The target is a DNA-binding MarR family transcriptional regulator from Microbacteriaceae.

Target sequence: MFKHVLEPSAPVRLASAATALARYAGRSSGATGLGAQSGAVWSTLAELRTASPIRLGELAERVRVTQPTMTGIIARLDEAGWIRRVHDESDGRAWLIEGTEAGAAALAEHRLRLDAALAPLFDDLDDDDRRALERAASLVEERVLRVAGGPAS

Starting binder sequence: SPIPEFLPLMGLLDALREAIGLRASPEGLLSDPELFREAYERAGVSDEEARAYLRRLIRAAERLAEREPEYRSYARQMARAARRTLRRLFGE

Predicted structure:
Amino acid sequence: MFKHVLEPSAPVRLASAATALARYAGRSSGATGLGAQSGAVWSTLAELRTASPIRLGELAERVRVTQPTMTGIIARLDEAGWIRRVHDESDGRAWLIEGTEAGAAALAEHRLRLDAALAPLFDDLDDDDRRALERAASLVEERVLRVAGGPAS
Amino acid sequence: SPIPEFLPLMGLLDALREAIGLRASPEGLLSDPELFREAYERAGVSDEEARAYLRRLIRAAERLAEREPEYRSYARQMARAARRTLRRLFGE
Repeated sequence: MFKHVLEPSAPVRLASAATALARYAGRSSGATGLGAQSGAVWSTLAELRTASPIRLGELAERVRVTQPTMTGIIARLDEAGWIRRVHDESDGRAWLIEGTEAGAAALAEHRLRLDAALAPLFDDLDDDDRRALERAASLVEERVLRVAGGPAS
Repeated sequence: SPIPEFLPLMGLLDALREAIGLRASPEGLLSDPELFREAYERAGVSDEEARAYLRRLIRAAERLAEREPEYRSYARQMARAARRTLRRLFGE
């Protein structure tokens, strides 16, 4: 019987660490904006910064959620004034989702709170370690987005 | 509160990041003088405007660090990056 468990590879270690980091950031930044909203809400606002106006189905694909989930997110964002619905000029029965200035401001404040929450963990990195962190983040983003077919970050 | 002064400056940094295809985080862009120069040149920003932007960002970040303990570590990191880039590009 094995007494030793194989140590995880670097990609597995990174995935575990990123999950822990995200949980830390979420708890430390508090529940701002739409309360304790999932990452899907903020990802939706981020996609709308570059891809609006856009159809709900395509937005759901980009955020990697189901259409029923995106419908719920859009209803909440609409109620908050963070998105609006606009006519599709090419199809009068269809409508598109567009981010508002209020939504952009909410996303900017959310990101600032995340940065503030995470910064103490990395406060005293030297330049080499800071560059390594940036490179690792870029590498993971590039590889994950290539496989998922998502937009460039 | 210094947050209303600071957030628009971060918005300008995002515009610079867009000019280089979002190849770097805000901190990464500020920390890399050559990339920062590439970004503002592509955005049509003059050297004088870029220098003034860095000075304003440093001042706003220092006020944020002084007045808002929650943001202090982040604000100090941003100010250090901006000061290094200001020195490397413009001799300040």

However plausible they seem, the structures and binding effects described here are computed predictions, not measurements.

Problem: What does Ser31Met, in the binder's helix 2, do to the starting design?

Solution: Computed binding goes up. Serine has no stable partner, whereas methionine lies against the target's Arg130, probably because its longer, nonpolar side chain reaches the arginine's hydrocarbon stem. This design becomes the running best.

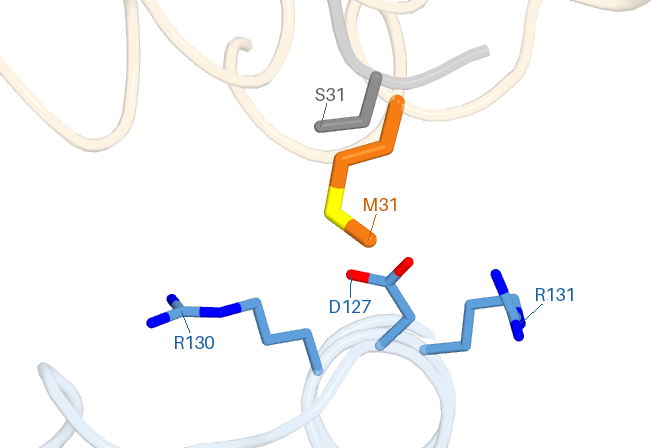
Ser31Met, with the old side chain gray, the new one orange, and target residues Asp127, Arg130 and Arg131 blue. Here and below, any dashes link polar atoms that lie close in one sampled model; a bond that most other predictions lack is treated as absent in the text.

Problem: How does the running best respond to Gln77Val in helix 5?

Solution: Predicted binding is greatly reduced, and Gln77 stays. Glutamine hydrogen-bonds to the target's Asp123, Arg130 and Ala119 backbone. Valine's side chain cannot make such bonds, which may explain why no reliable complex emerges.

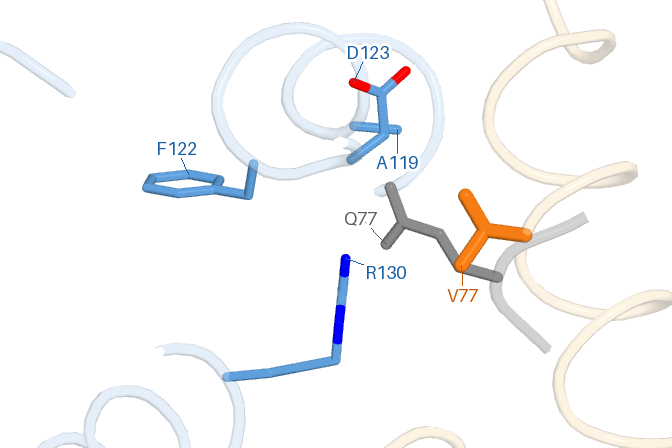
Gln77Val beside target residues Ala119, Phe122, Asp123 and Arg130.

Problem: What follows from Tyr74Phe, also in helix 5?

Solution: The design is predicted to bind more weakly, so Tyr74 remains. Either ring rests against the target's Leu112, Asp115 and Ala119, leaving the drop unexplained locally. Elsewhere, binder Arg23 loses its backbone hydrogen bond to target Ser138.

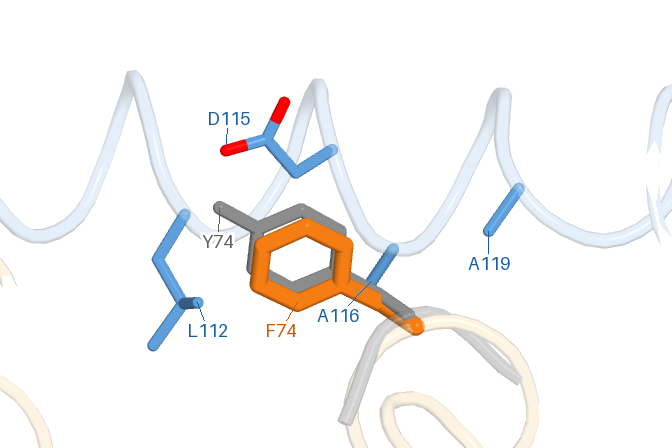
Tyr74Phe with target residues Leu112, Asp115, Ala116 and Ala119.

Problem: How does Ser25Asn, in a binder loop, fare?

Solution: Computed binding falls sharply, and Ser25 is retained. Serine hydrogen-bonds to target Glu134 through both backbone and side chain, while the variant cannot be placed with confidence. The larger amide may not fit that paired arrangement.

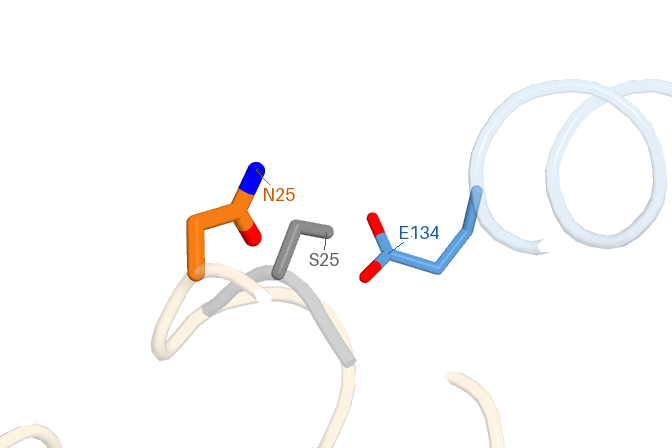
Ser25Asn next to target Glu134.

Problem: What happens when the loop mutations Ala24Lys and Ser25Arg join Met31Trp in helix 2?

Solution: This is expected to be a far weaker binder, and all three are discarded. Beforehand, Ala24 grazes target Glu134 and Ser138, Ser25 bonds to Glu134, and Met31 meets target Arg130. Afterwards, the binding geometry is uncertain. Added bulk could be responsible, but no one mutation can be blamed.

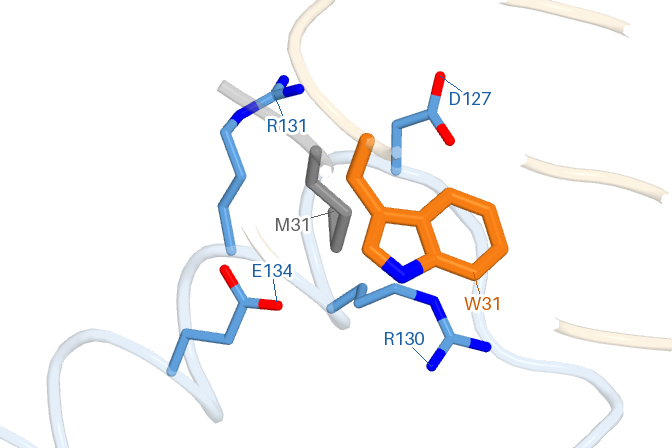
Met31Trp among target residues Asp127, Arg130, Arg131 and Glu134.

Problem: What is the effect of Arg23Met in the same loop?

Solution: Predicted binding is reduced, so Arg23 stays. Its backbone hydrogen bond to target Ser138 gives way to glancing contacts with Ser138, Glu141 and Leu145. Binder Glu27 also loses its salt bridge to target Arg130 and sits near target Asp115, where the negative charges probably repel.

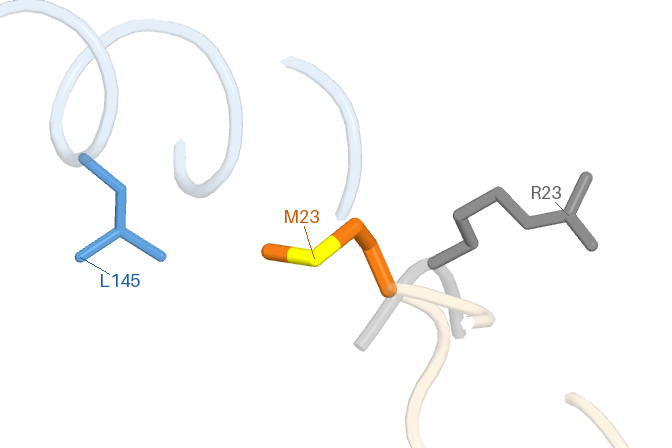
Arg23Met near target Leu145.

Problem: Where does Gly28Ser, in helix 2, leave the design?

Solution: Computed binding drops steeply, and Gly28 is kept. Glycine only brushes target Glu134, yet the serine variant finds no dependable placement. So faint a contact does not explain the loss.

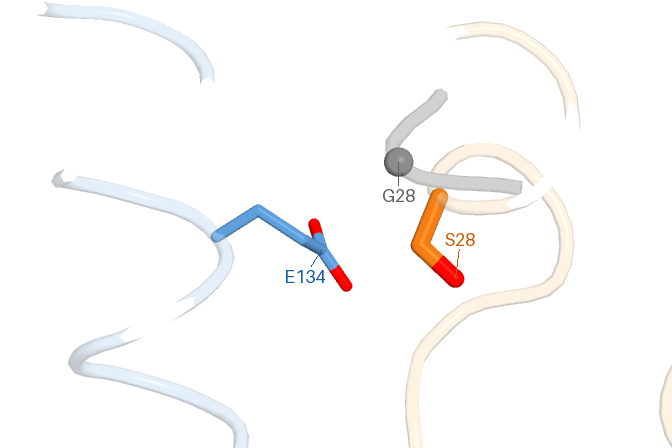
Gly28Ser beside target Glu134.

Problem: What comes of combining Leu7Val in helix 1 with Glu27Leu and Met31Val in helix 2?

Solution: Predicted binding is essentially unchanged, and the running best stands. Val7 loses leucine's hold on target Ala108, Glu109 and Leu112. Leu27 trades a salt bridge for packing against target Arg130, which Val31 also touches. Gains elsewhere, including a salt bridge from binder Glu70 to target Arg113, may compensate.

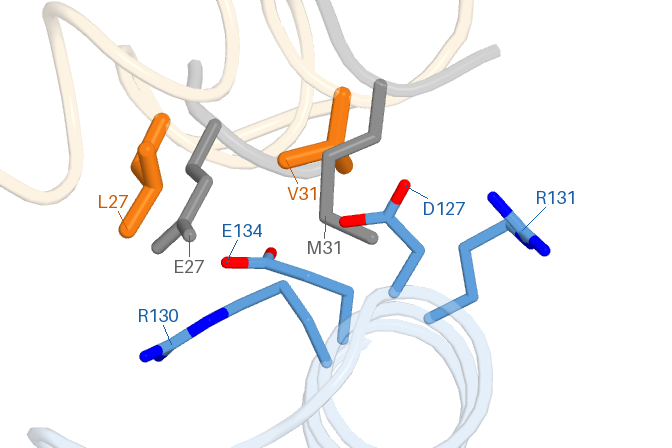
Met31Val and Glu27Leu with target residues Asp127, Arg130, Arg131 and Glu134.

Problem: How does Phe6Tyr in helix 1 affect the design?

Solution: It is predicted to bind more tightly and becomes the running best. Both rings lean on target Leu112, so the hydroxyl has no obvious direct role. The benefit may be indirect: binder Met31 now also reaches target Arg131 and Glu134, although Tyr74 loses contact with target Ala119, and Gln77 loses its hydrogen bond to target Arg130.

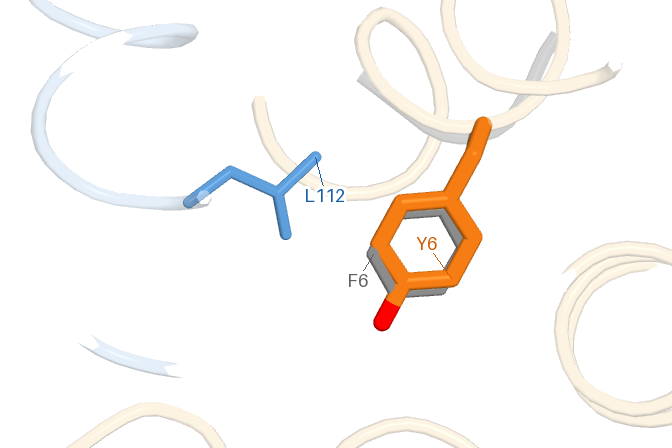
Phe6Tyr alongside target Leu112.

Problem: What does Ser73Phe do in helix 5?

Solution: A much weaker binder is expected, and the mutation is dropped. Serine nestles against target Ala119 and Pro120 and hydrogen-bonds to Asp123. Phenylalanine yields no convincing complex, perhaps because a rigid, nonpolar ring suits that acidic neighbor poorly.

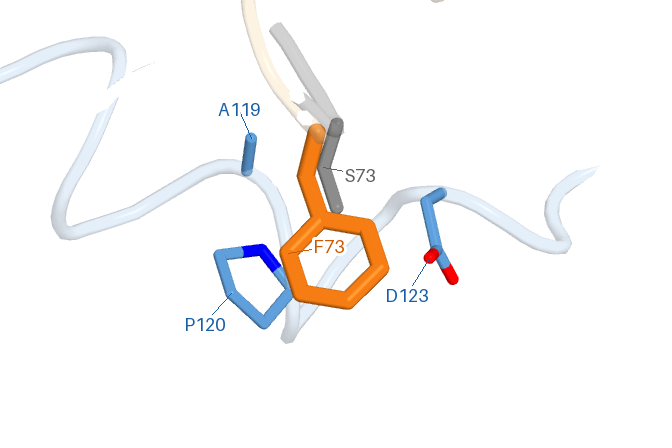
Ser73Phe with target residues Ala119, Pro120 and Asp123.

Problem: How does a round with Leu7Ile in helix 1, plus Glu27Gln and Gly28Met in helix 2, turn out?

Solution: Computed binding stays about level, and none is adopted. Ile7 touches target Glu109 and Leu112 as well as leucine's partner, Ala108. Gln27 exchanges the salt bridge with target Arg130 for a hydrogen bond to Asp115. Met28 settles against target Arg131 and Glu134, but binder Met31 loses those same partners, so that packing seems merely transferred.

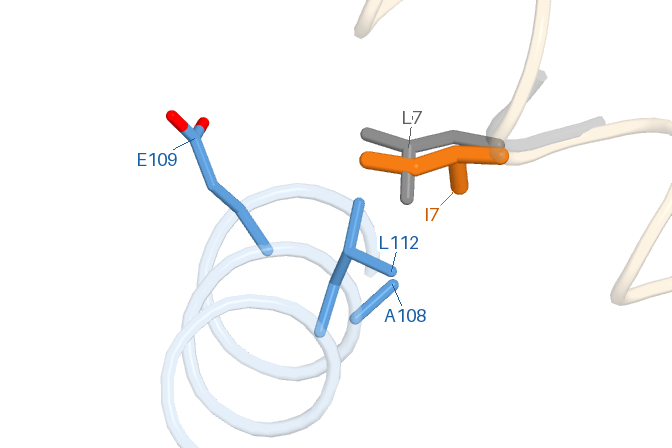
Leu7Ile beside target residues Ala108, Glu109 and Leu112.

Problem: What results from Gln77Ser in helix 5?

Solution: Predicted binding is about the same, so Gln77 remains. Serine gives up hydrogen bonds to target Asp123 and the Ala119 backbone but forms one to Arg130. Compared with valine's result, this suggests that polarity matters more here than length.

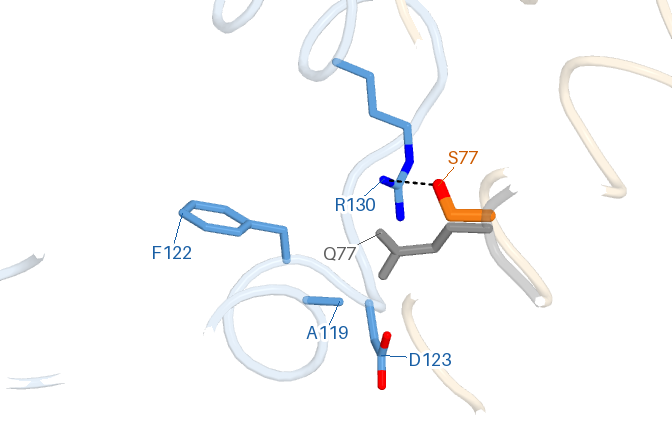
Gln77Ser among target residues Ala119, Phe122, Asp123 and Arg130.

Problem: What happens with Arg23Pro in the loop, together with Tyr74Phe and Arg84Glu in helix 5?

Solution: The design is predicted to bind far more weakly and is set aside. In the running best, Arg23 skims target Glu134 and Ser138, Tyr74 contacts target Leu112 and Asp115, and Arg84 forms a salt bridge with target Asp127. The variant has no trustworthy bound structure. Charge reversal beside Asp127 may contribute, but it is not tested alone.

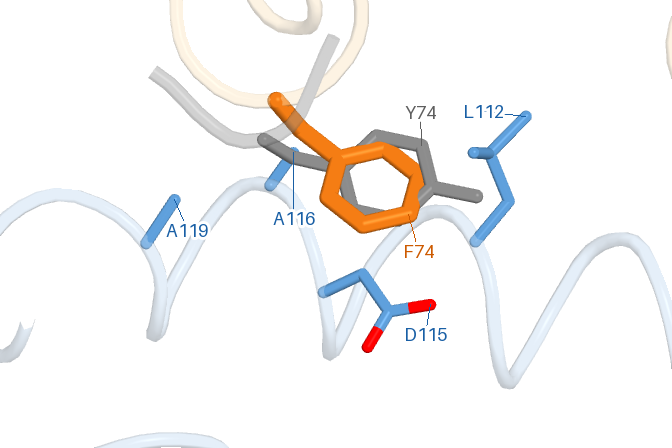
Tyr74Phe near target residues Leu112, Asp115, Ala116 and Ala119.

Problem: How does Leu7His in helix 1 fare alongside Tyr71Phe and Arg84Met in helix 5?

Solution: Computed binding goes down a long way, and the running best holds. His7 loses contact with target Ala108, Phe71 keeps target Leu112 but loses Ala116, and Met84 cannot form the salt bridge to target Asp127. These losses probably add up, though their shares are unknown.

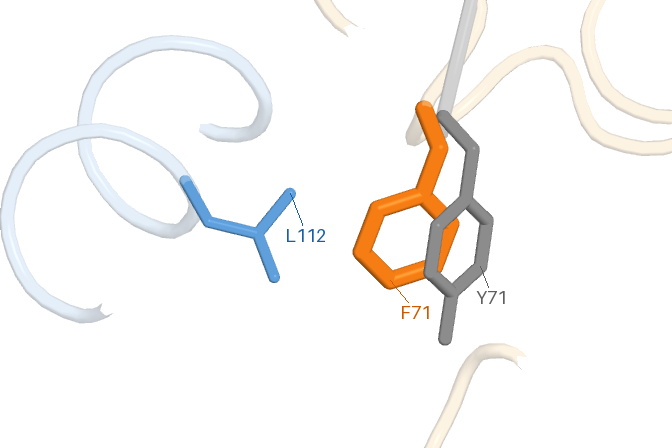
Tyr71Phe beside target Leu112, with the old binder superimposed on the new pose.

Problem: What does Glu27Gln in helix 2 do alone?

Solution: Predicted binding hardly moves, and the running best stays. The salt bridge to target Arg130 becomes a light touch on Arg130 and Glu134, and binder Ser25 loses its backbone bond to Glu134. A hydrogen bond from binder Gln77 to Arg130 may offset these losses.

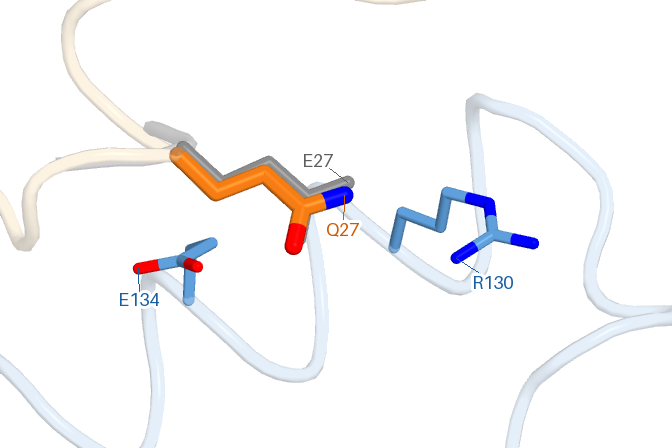
Glu27Gln with target residues Arg130 and Glu134.

Problem: What is the combined effect of Ala24Val in the loop, Glu27Gln in helix 2 and Ser73Arg in helix 5?

Solution: Predicted binding is improved, and all three are carried forward. Val24, like alanine, only grazes target Glu134. Gln27 swaps the salt bridge with target Arg130 for a hydrogen bond to Asp115. Arg73 keeps contact with target Pro120, loses Ala119, and replaces serine's hydrogen bond to Asp123 with packing and a salt bridge. That charge pairing is a plausible contributor, but no round isolates it.

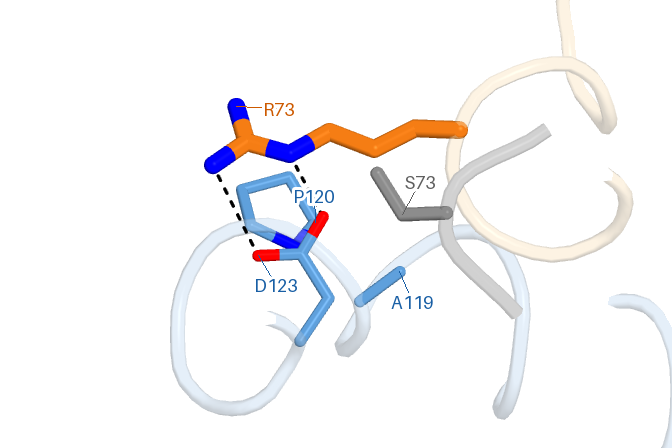
Ser73Arg beside target residues Ala119, Pro120 and Asp123.

The best design overall carries Phe6Tyr, Ala24Val, Glu27Gln, Ser31Met and Ser73Arg. It is predicted to bind far more tightly than the starting design, with a confidently modelled interface.

Final binder sequence: SPIPEYLPLMGLLDALREAIGLRVSPQGLLMDPELFREAYERAGVSDEEARAYLRRLIRAAERLAEREPEYRRYARQMARAARRTLRRLFGE

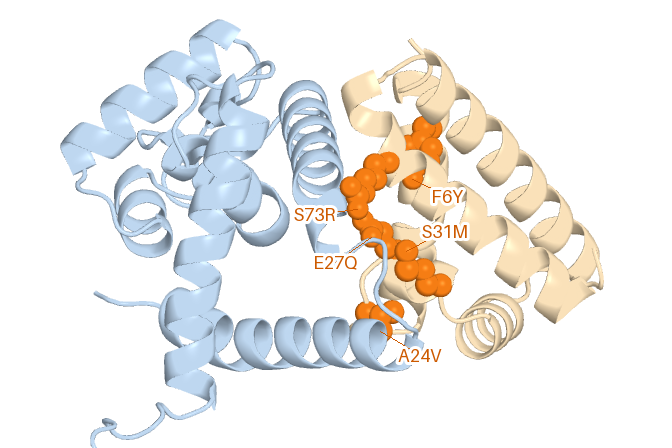
The whole final complex, with the target pale blue, the binder pale orange, and side chains that differ from the start as orange spheres.

Against this target, the predictions favor a nonpolar and aromatic cluster around its Leu112, supplied by binder Ile3, Tyr6, Leu7, Tyr71 and Tyr74. Tyrosine is preferred to phenylalanine at positions 6 and 74, and methionine to serine at position 31, facing target Arg130.

They also favor polar partners for the target's acidic residues: a small serine at binder position 25 for Glu134, and arginines at 73 and 84 for Asp123 and Asp127, although both arginines are tested only in combinations. Position 77 appears to need a polar side chain, such as glutamine or serine, while position 27 accepts glutamate or glutamine. Arg23, which hydrogen-bonds to target Ser138, is worth keeping.

The single mutations to avoid most are Ser25Asn, Gly28Ser, Ser73Phe and Gln77Val, each of which sharply reduces predicted binding. Size alone is a poor guide, since methionine at 28 and arginine at 73 are both accommodated alongside other mutations.